The target is divinyl protochlorophyllide a 8-vinyl-reductase from Roseiarcus fermentans, an enzyme of bacteriochlorophyll biosynthesis; the sequence used may be one domain of it. The site is a largely helical surface where hydrophobic side chains lie beside arginines.

Target sequence: MSLAPSPSDSRATGRAHAATAVVGPNAAIQLIGVLRARTDPETLRRILAAAGVPEWEARPPDRMVDERPVAALHRATRAGLDAEPGKAILTEAGSRTGDYILANRIPAAARAVLKPLPSWLSSRLLARAIATHAWTFVGSGRFRCDRGDGLAFEIAMNPFCAGESSADPVCVWHAAVFRRLFDALVSRNTRVVETHCCARGDPCCRFALSGIGK

Starting binder, a 91-residue minibinder: MKSFDEVLKELEKNEPEEFKEVKEIFFKLKKKSPKLAALLAAMFALGLYDIFEDDDEDFFDYDDDFDFDFDNYEFLKKQYKKVKKIFKKHL

A model of the two together, with the target as the first chain:
Amino acid sequence: MSLAPSPSDSRATGRAHAATAVVGPNAAIQLIGVLRARTDPETLRRILAAAGVPEWEARPPDRMVDERPVAALHRATRAGLDAEPGKAILTEAGSRTGDYILANRIPAAARAVLKPLPSWLSSRLLARAIATHAWTFVGSGRFRCDRGDGLAFEIAMNPFCAGESSADPVCVWHAAVFRRLFDALVSRNTRVVETHCCARGDPCCRFALSGIGK
Amino acid sequence: MKSFDEVLKELEKNEPEEFKEVKEIFFKLKKKSPKLAALLAAMFALGLYDIFEDDDEDFFDYDDDFDFDFDNYEFLKKQYKKVKKIFKKHL
């Protein structure tokens, strides 16, 4: 297990540090919190053990953390639960991550300006801010914003589903983070659907956002 | 990367003439349109130092209800570039 690089070295820009293999701790903290709240202790322990991080039951990461055990935790959650409970847990974890970002990473003044903006402008500003900070939730993955026929986010080489095979898209946590941020700052009607997924063999994970302009 | 507030604090302490210049930029922008001044502040508060650099995309649309016509777009772009140039030394 590699340790995270020094915080000062890893905080420049997500793209400038594309070679770093760390993610923000909220990808683990919030998921563990939801698992603790929604499953029995034996299920939580089994999932953490399957992910290779049993020590995270007592001491979740509290700073930038290697993407690999975090991705393993997300995969173990999907593998260790029935499909609908697993989706519900990952959705809630993503929503809690969005709440954390809103409370702690987006300055109050910026939130106050974004909310009354017309949605075409607030969505573009928020999408650019998400892209600037993407490394915190895509790690070594490559993030891109596409505004062709509507707003979409793409994550190529997404570590959170690396090595996973599924008939359906699996990146429920990322979708919930994006929905929560847009719901709060752009449009309460925001919907996010993962239309393509690396786990399904697609070239990227693609998240289509709708409900923004209205 | 240093936050907008951290850079302003550093400017006030170490580069008072550049700090004064930034204040004058926001003052002029606020007189022209308080909405555009707030937008400029939000862009930097979000850490957006790459606006107006992307040749491939139209980031802004004109919007009369938001005071966003061609003249205001060009004025905002000019002021953004001035602030970015000053801040670049401290990022």

All structures and effects on binding described here were computed, and none was measured in an experiment.

In the starting model, the binder's third helix lay against target Ala110, Val113, Leu114, Leu121, Leu125 and Ala129. The long acidic and aromatic loop after it reached target Leu117, Pro118, Trp120, Arg124 and Arg128. In what follows, residues numbered above 100 belong to the target and the rest to the binder.

## Step 1: Ala42, Ala45 and Glu57

Ala42→Gly, Ala45→Met and Glu57→Gln together underperformed the starting design in silico by a wide margin, and the variant could not be placed on the target with confidence. In the third helix, Ala42 had rested on target Val113 and Ala45 had grazed Pro107 and Ala110; Glu57, in the loop, had no stable partner. Glycine removes a packing methyl group and weakens helices, while methionine may be too long for so close an approach. Either could have contributed.

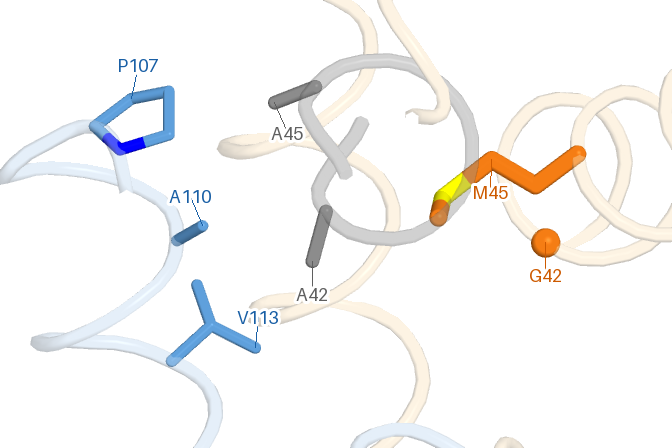
Ala42→Gly and Ala45→Met overlaid on the earlier pose near target Pro107, Ala110 and Val113, with old side chains gray, new ones orange and target residues blue. These views use one predicted model apiece and draw its polar contacts as dashes; some don't hold up in repeat predictions, and the text doesn't count them.

## Step 2: Leu48, Asp58 and Phe60

With Leu48→Asn, Asp58→Gln and Phe60→Leu, the binder heavily underperformed in silico and had no reliable pose. Leu48, just past the third helix, had covered target Leu125, Arg128 and Ala129, a surface that a polar amide would probably suit poorly. Phe60 had lain against Trp120 and Leu121, and Asp58 had skimmed Arg124 and Arg147. Nonpolar surface and a negative charge were removed together, so the cause cannot be isolated.

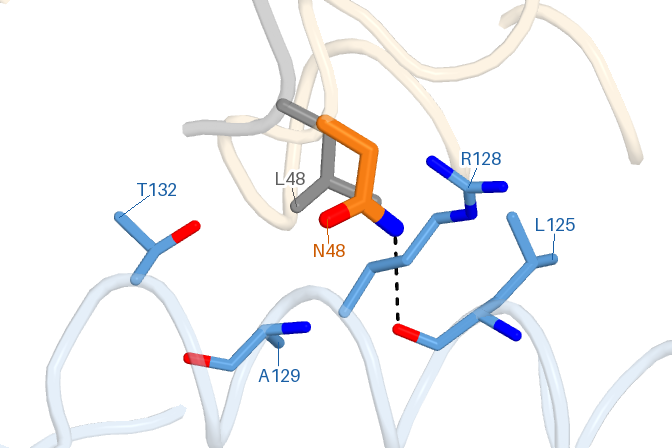
Leu48→Asn beside target Leu125, Arg128, Ala129 and Thr132.

## Step 3: Asp50, Asp54 and Phe59

The loop substitutions Asp50→Ser, Asp54→Thr and Phe59→Tyr also underperformed badly in silico, leaving the binding mode uncertain. Asp50 had formed a salt bridge and a backbone hydrogen bond with target Arg128, whereas Asp54 had no consistent contact. Phe59 had nestled among Arg124, Leu125 and Arg128, with a backbone hydrogen bond to Arg124. Less negative charge near the arginines, or a hydroxyl pushed into a snug space, might explain the result.

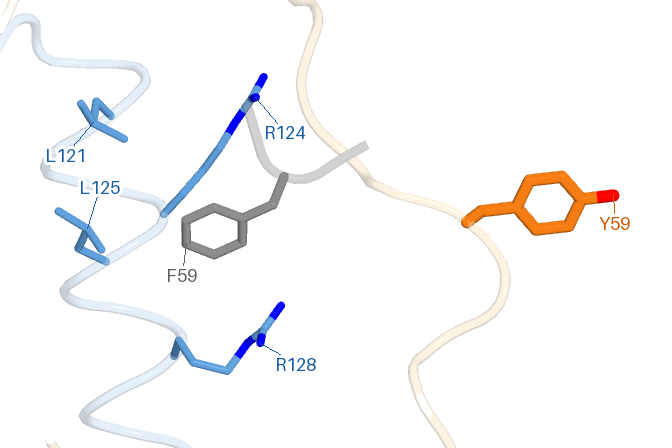
Phe59→Tyr overlaid on the earlier pose among target Leu121, Arg124, Leu125 and Arg128.

## Step 4: Asp54 and Phe66

Asp54→Phe with Phe66→Ala underperformed by a large margin in silico, again without a dependable pose. The ring of Phe66 had spanned target Leu117, Pro118 and Leu121, which alanine is too small to do. That is a plausible cause, though the accompanying substitution also put a hydrophobic ring into an acidic stretch of loop.

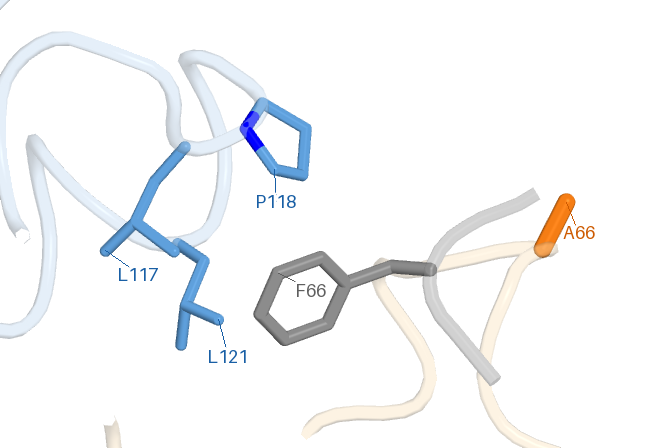
Phe66→Ala overlaid on the earlier pose by target Leu117, Pro118 and Leu121.

## Step 5: Leu46

Leu46→Ile alone underperformed severely in silico, and no convincing complex was predicted. Leu46, in the third helix, had fitted between target Ala110, Leu114 and Ala129. Isoleucine is equally large and similarly hydrophobic but branches closer to the backbone, which suggests that this position depends on side-chain shape.

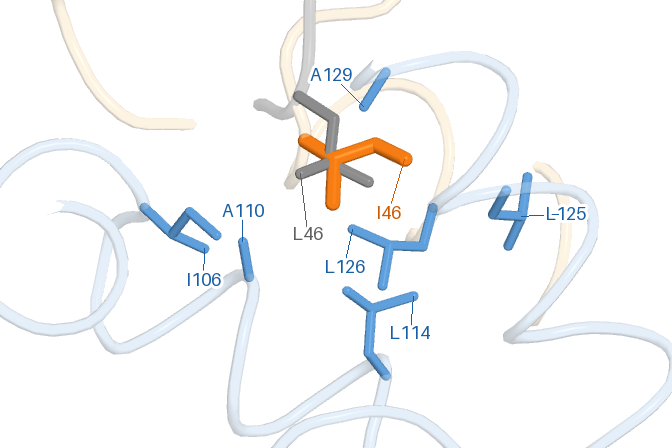
Leu46→Ile amid target Ile106, Ala110, Leu114, Leu125, Leu126 and Ala129.

## Step 6: Tyr62

Tyr62→Glu underperformed in silico, so the starting design remained the running best. Neither side chain held a steady target contact from this loop position. Elsewhere, binder Met43 lost target Leu125, Ile51 lost Arg128 and Phe66 lost Leu117, suggesting an indirect effect on how the binder settled.

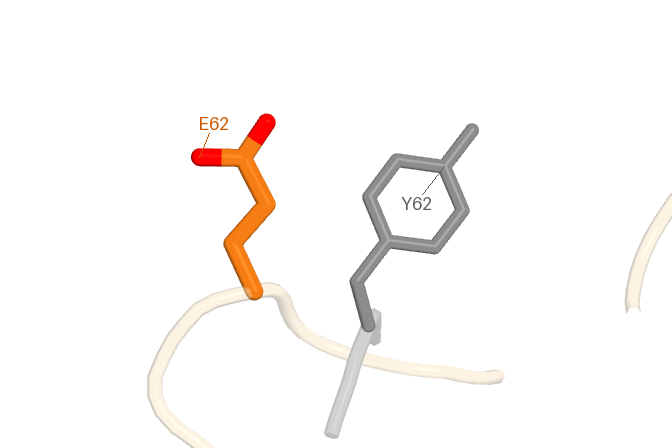
Tyr62→Glu, with the old binder overlaid on the new pose and no target residue near enough to draw.

## Step 7: Ser3, Lys78 and Tyr80

Combining Ser3→Asn, Lys78→Glu and Tyr80→Phe outperformed the starting design in silico, and all three were carried forward in a new running best. Asn3, near the N-terminus, packed against target Pro107, where serine had made no lasting contact. Positions 78 and 80, in the fourth helix, stayed off the interface.

The third helix gained contacts from Ala38 to Pro116, Leu39 to Leu117 and Ala41 to Val113. Meanwhile Met43 left Leu125, and Arg128 lost its salt bridge with Asp50 and its packing with Ile51. The helix may have found a better seat, but no one substitution can be credited.

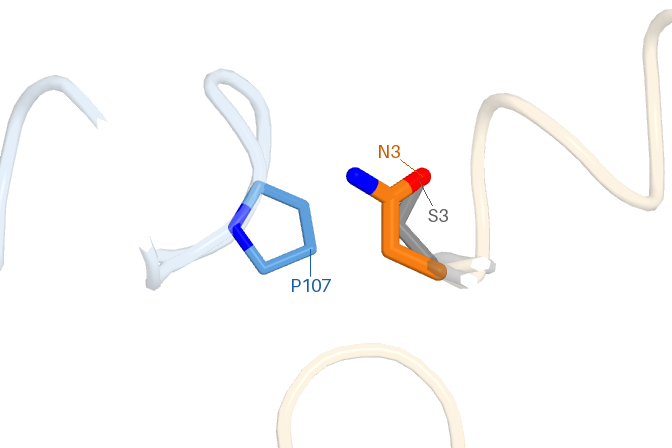
Ser3→Asn next to target Pro107, with the old binder overlaid on the new pose.

## Step 8: Tyr62

On the new running best, Tyr62→Glu underperformed sharply in silico. Position 62 again lacked a steady partner before and after. Binder Asp64 gained a salt bridge to target Arg124, but Ala38, Leu39 and Ala42 lost their contacts with Pro116, Leu117 and Leu114, respectively. The added charge pair apparently did not make up for looser helix packing.

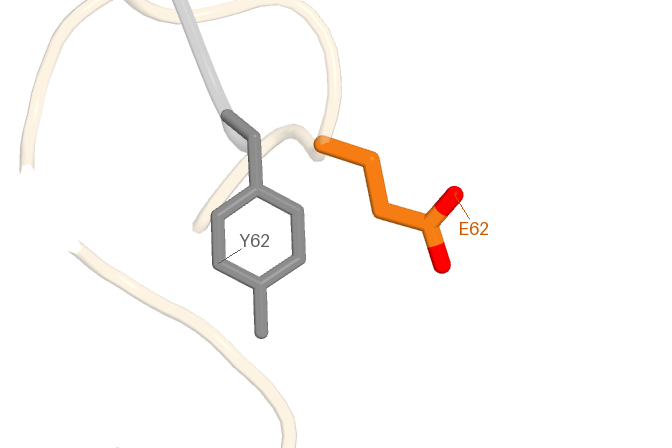
Tyr62→Glu, with no target residue close enough to be shown.

## Step 9: Ile51 and Phe59

Ile51→Val and Phe59→Trp greatly underperformed the running best in silico. Val51 packed against target Arg128, which isoleucine had only brushed. Trp59 kept contact with Arg124 and reached Trp120 and Leu121, but gave up Leu125, Arg128 and the backbone hydrogen bond to Arg124. Binder Phe68 picked up Trp120, while Asn3, Ala38 and Leu39 lost Pro107, Pro116 and Leu117. The larger indole may not have fitted the phenyl ring's place, shifting the binder as a result.

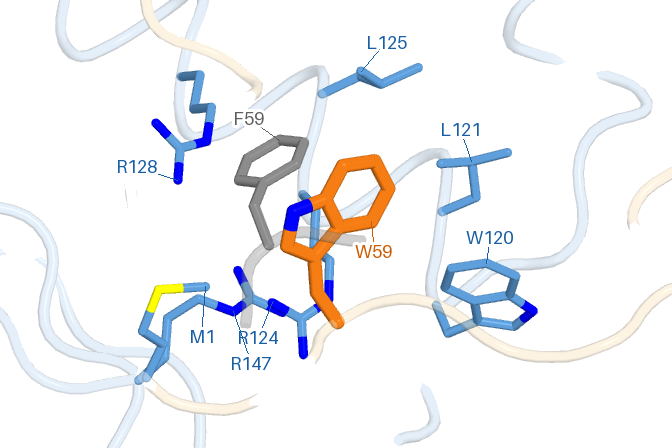
Phe59→Trp with target Trp120, Leu121, Arg124, Leu125, Arg128 and Arg147.

## Step 10: Phe70

The single substitution Phe70→Asp outperformed the running best in silico and was kept. Neither residue made a steady target contact from this position in the fourth helix, but binder Asp61 gained a backbone hydrogen bond to target Arg124. Aspartate often stabilizes the start of a helix and might have helped arrange the preceding loop, although the contacts do not establish this.

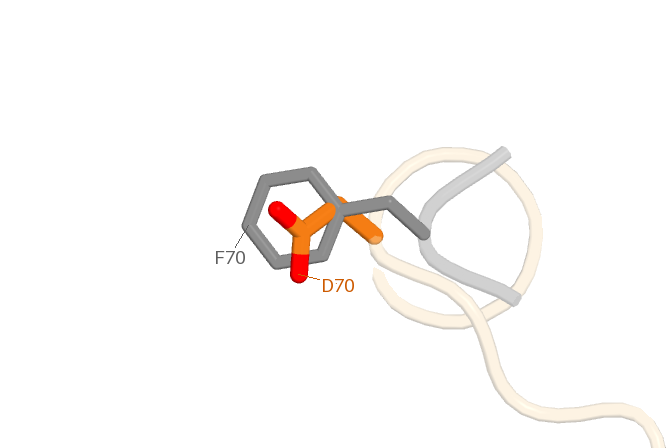
Phe70→Asp, with no target residue within drawing range.

## Step 11: Leu46, Asp64 and Phe66

Leu46→Met, Asp64→Arg and Phe66→Tyr underperformed markedly in silico. Met46 kept target Leu114 and added Ala110 and a backbone hydrogen bond to His133, but lost Leu125 and Ala129. Arg64 gave up the aspartate's packing and hydrogen bond with Trp120, and brought positive charge toward an arginine-rich surface. Tyr66 held Leu117 and Pro118 but not Leu121.

Binder Leu39 also lost Leu117, Leu121 and Leu125, despite gains by Ala42, Met43 and Asp61. Weaker coverage of the target's leucines is a reasonable explanation, with the individual contributions unresolved.

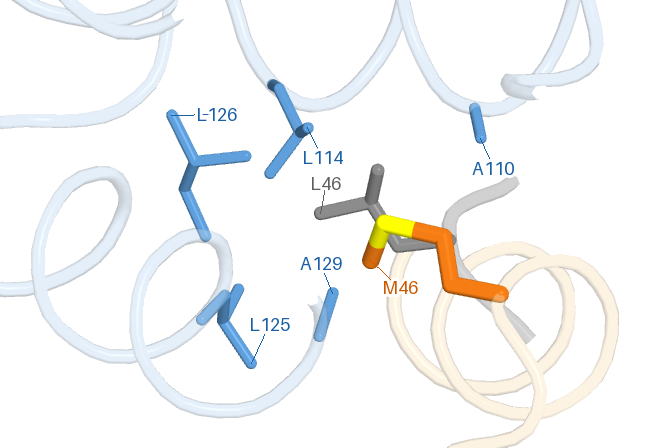
Leu46→Met against target Ala110, Leu114, Leu125, Leu126 and Ala129.

## Step 12: Phe4 and Phe59

The pair Phe4→Ser and Phe59→His underperformed substantially in silico and gave no trustworthy pose. Phe4, in the first helix, had only skimmed target Pro107, though it may have supported the binder's fold. Phe59 had been wedged among Arg124, Leu125 and Arg128, where a smaller, more polar ring would be expected to pack less well.

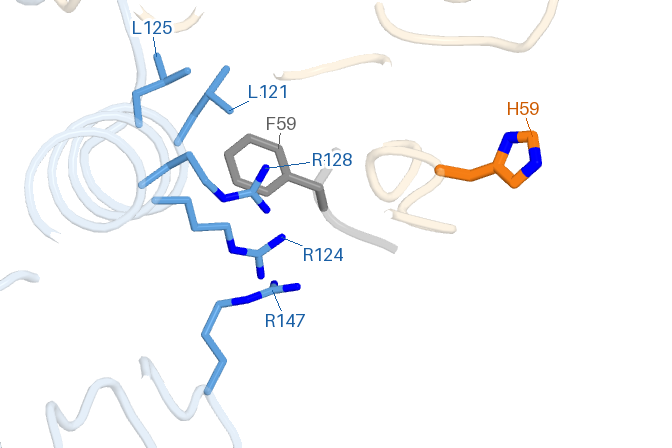
Phe59→His overlaid on the earlier pose near target Leu121, Arg124, Leu125, Arg128 and Arg147.

## Step 13: Tyr62 and Phe68

Tyr62→Glu, this time with Phe68→Leu, outperformed the running best in silico, and both were retained. By now Tyr62 lay against target Trp120 and Lys214. Glutamate kept the Trp120 contact, let go of Lys214 and formed a salt bridge with Arg124. Position 68 stayed off the interface, while Phe59 gained Leu121 and Phe66 gained Trp120.

In steps 6 and 8, the same glutamate had found no partner. It seems to help only when the loop presents it to Arg124, which Asp70, Leu68 or both may have made possible.

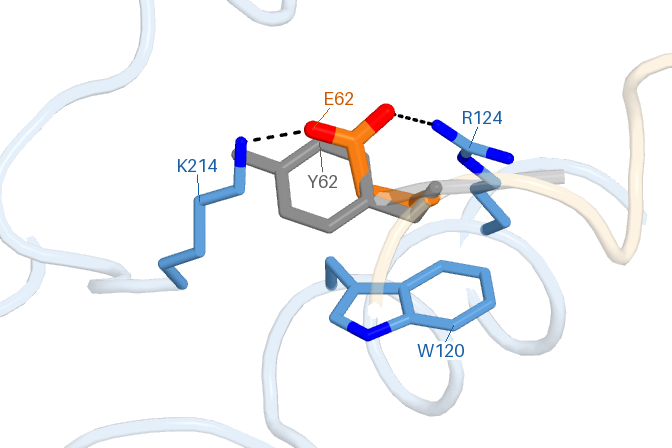
Tyr62→Glu beside target Trp120, Arg124 and Lys214.

## Step 14: Leu48

By itself, Leu48→Met underperformed strongly in silico. Methionine still touched target Leu125 and Arg128 but no longer Ala129. Binder Asn3 lost Pro107, while Ala42 regained Val113 and Asp50 its salt bridge to Arg128. The branched tip of leucine probably fills this spot better than a flexible, unbranched chain.

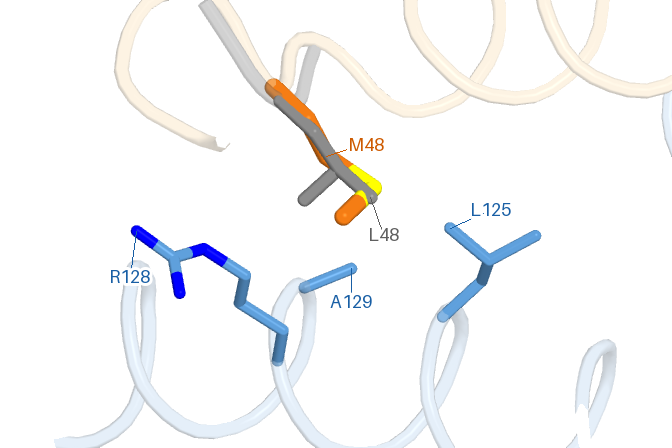
Leu48→Met facing target Leu125, Arg128 and Ala129.

## Step 15: Leu48, Phe60 and Asp63

Leu48→Phe, Phe60→Leu and Asp63→Ala underperformed drastically in silico, with no well-defined pose. A rigid ring may be too bulky for the place Leu48 held on target Leu125, Arg128 and Ala129. Phe60 had packed against Leu121 and Asp63 had lightly touched Trp120, so those substitutions may also have mattered.

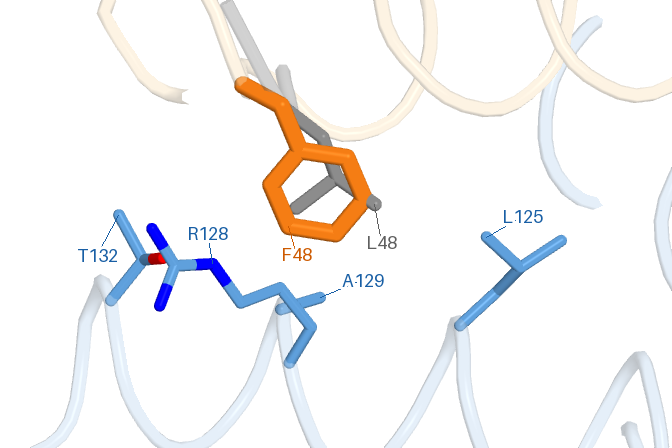
Leu48→Phe near target Leu125, Arg128, Ala129 and Thr132.

## The resulting design

The best design overall came from step 13 and carried Ser3→Asn, Tyr62→Glu, Phe68→Leu, Phe70→Asp, Lys78→Glu and Tyr80→Phe. It far outperformed the starting design in silico, with a confidently predicted interface.

Final binder: MKNFDEVLKELEKNEPEEFKEVKEIFFKLKKKSPKLAALLAAMFALGLYDIFEDDDEDFFDEDDDFDLDDDNYEFLKEQFKKVKKIFKKHL

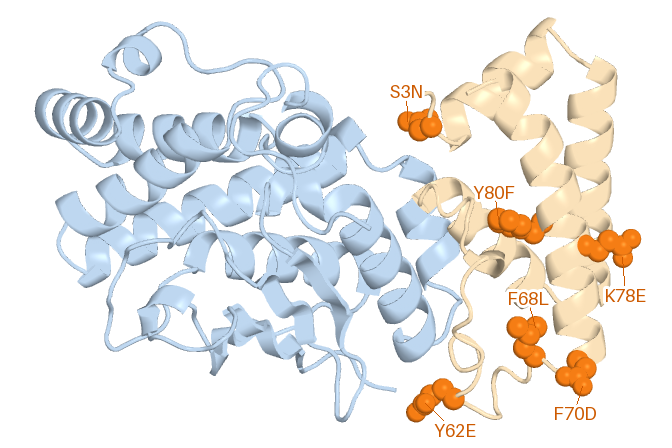
The whole final complex, with the target pale blue, the binder pale orange and side chains that differ from the start as orange spheres.

## What this target wants

The predictions favor a closely fitted hydrophobic helix. Small alanines at binder positions 38, 41, 42 and 45 face target Pro116, Val113, Leu114 and Ala110, while Leu39 covers Leu117, Leu121 and Leu125. Leucine is preferred at 46 and 48, around Leu125 and Ala129, where even Leu46→Ile or Leu48→Met alone sharply lowered predicted binding.

In the loop, the models favor Phe59 between target Arg124, Leu125 and Arg128, with Phe60 on Leu121 and Phe66 on Pro118, Trp120 and Leu121. Every variant that replaced one of these rings did much worse, though each carried other substitutions too. Acidic residues complete the interface: Asp54 pairs with Arg128, Asp56 with Arg147 and Glu62 with Arg124, which also makes backbone hydrogen bonds with Asp58, Phe59 and Asp61.

The predictions argue against reshaping the fitted leucines and phenylalanines, or trading their packing for a salt bridge. The gains came from substitutions at the rim or away from the interface, and an added acid at position 62 was favored only where it reached its arginine with the hydrophobic contacts intact.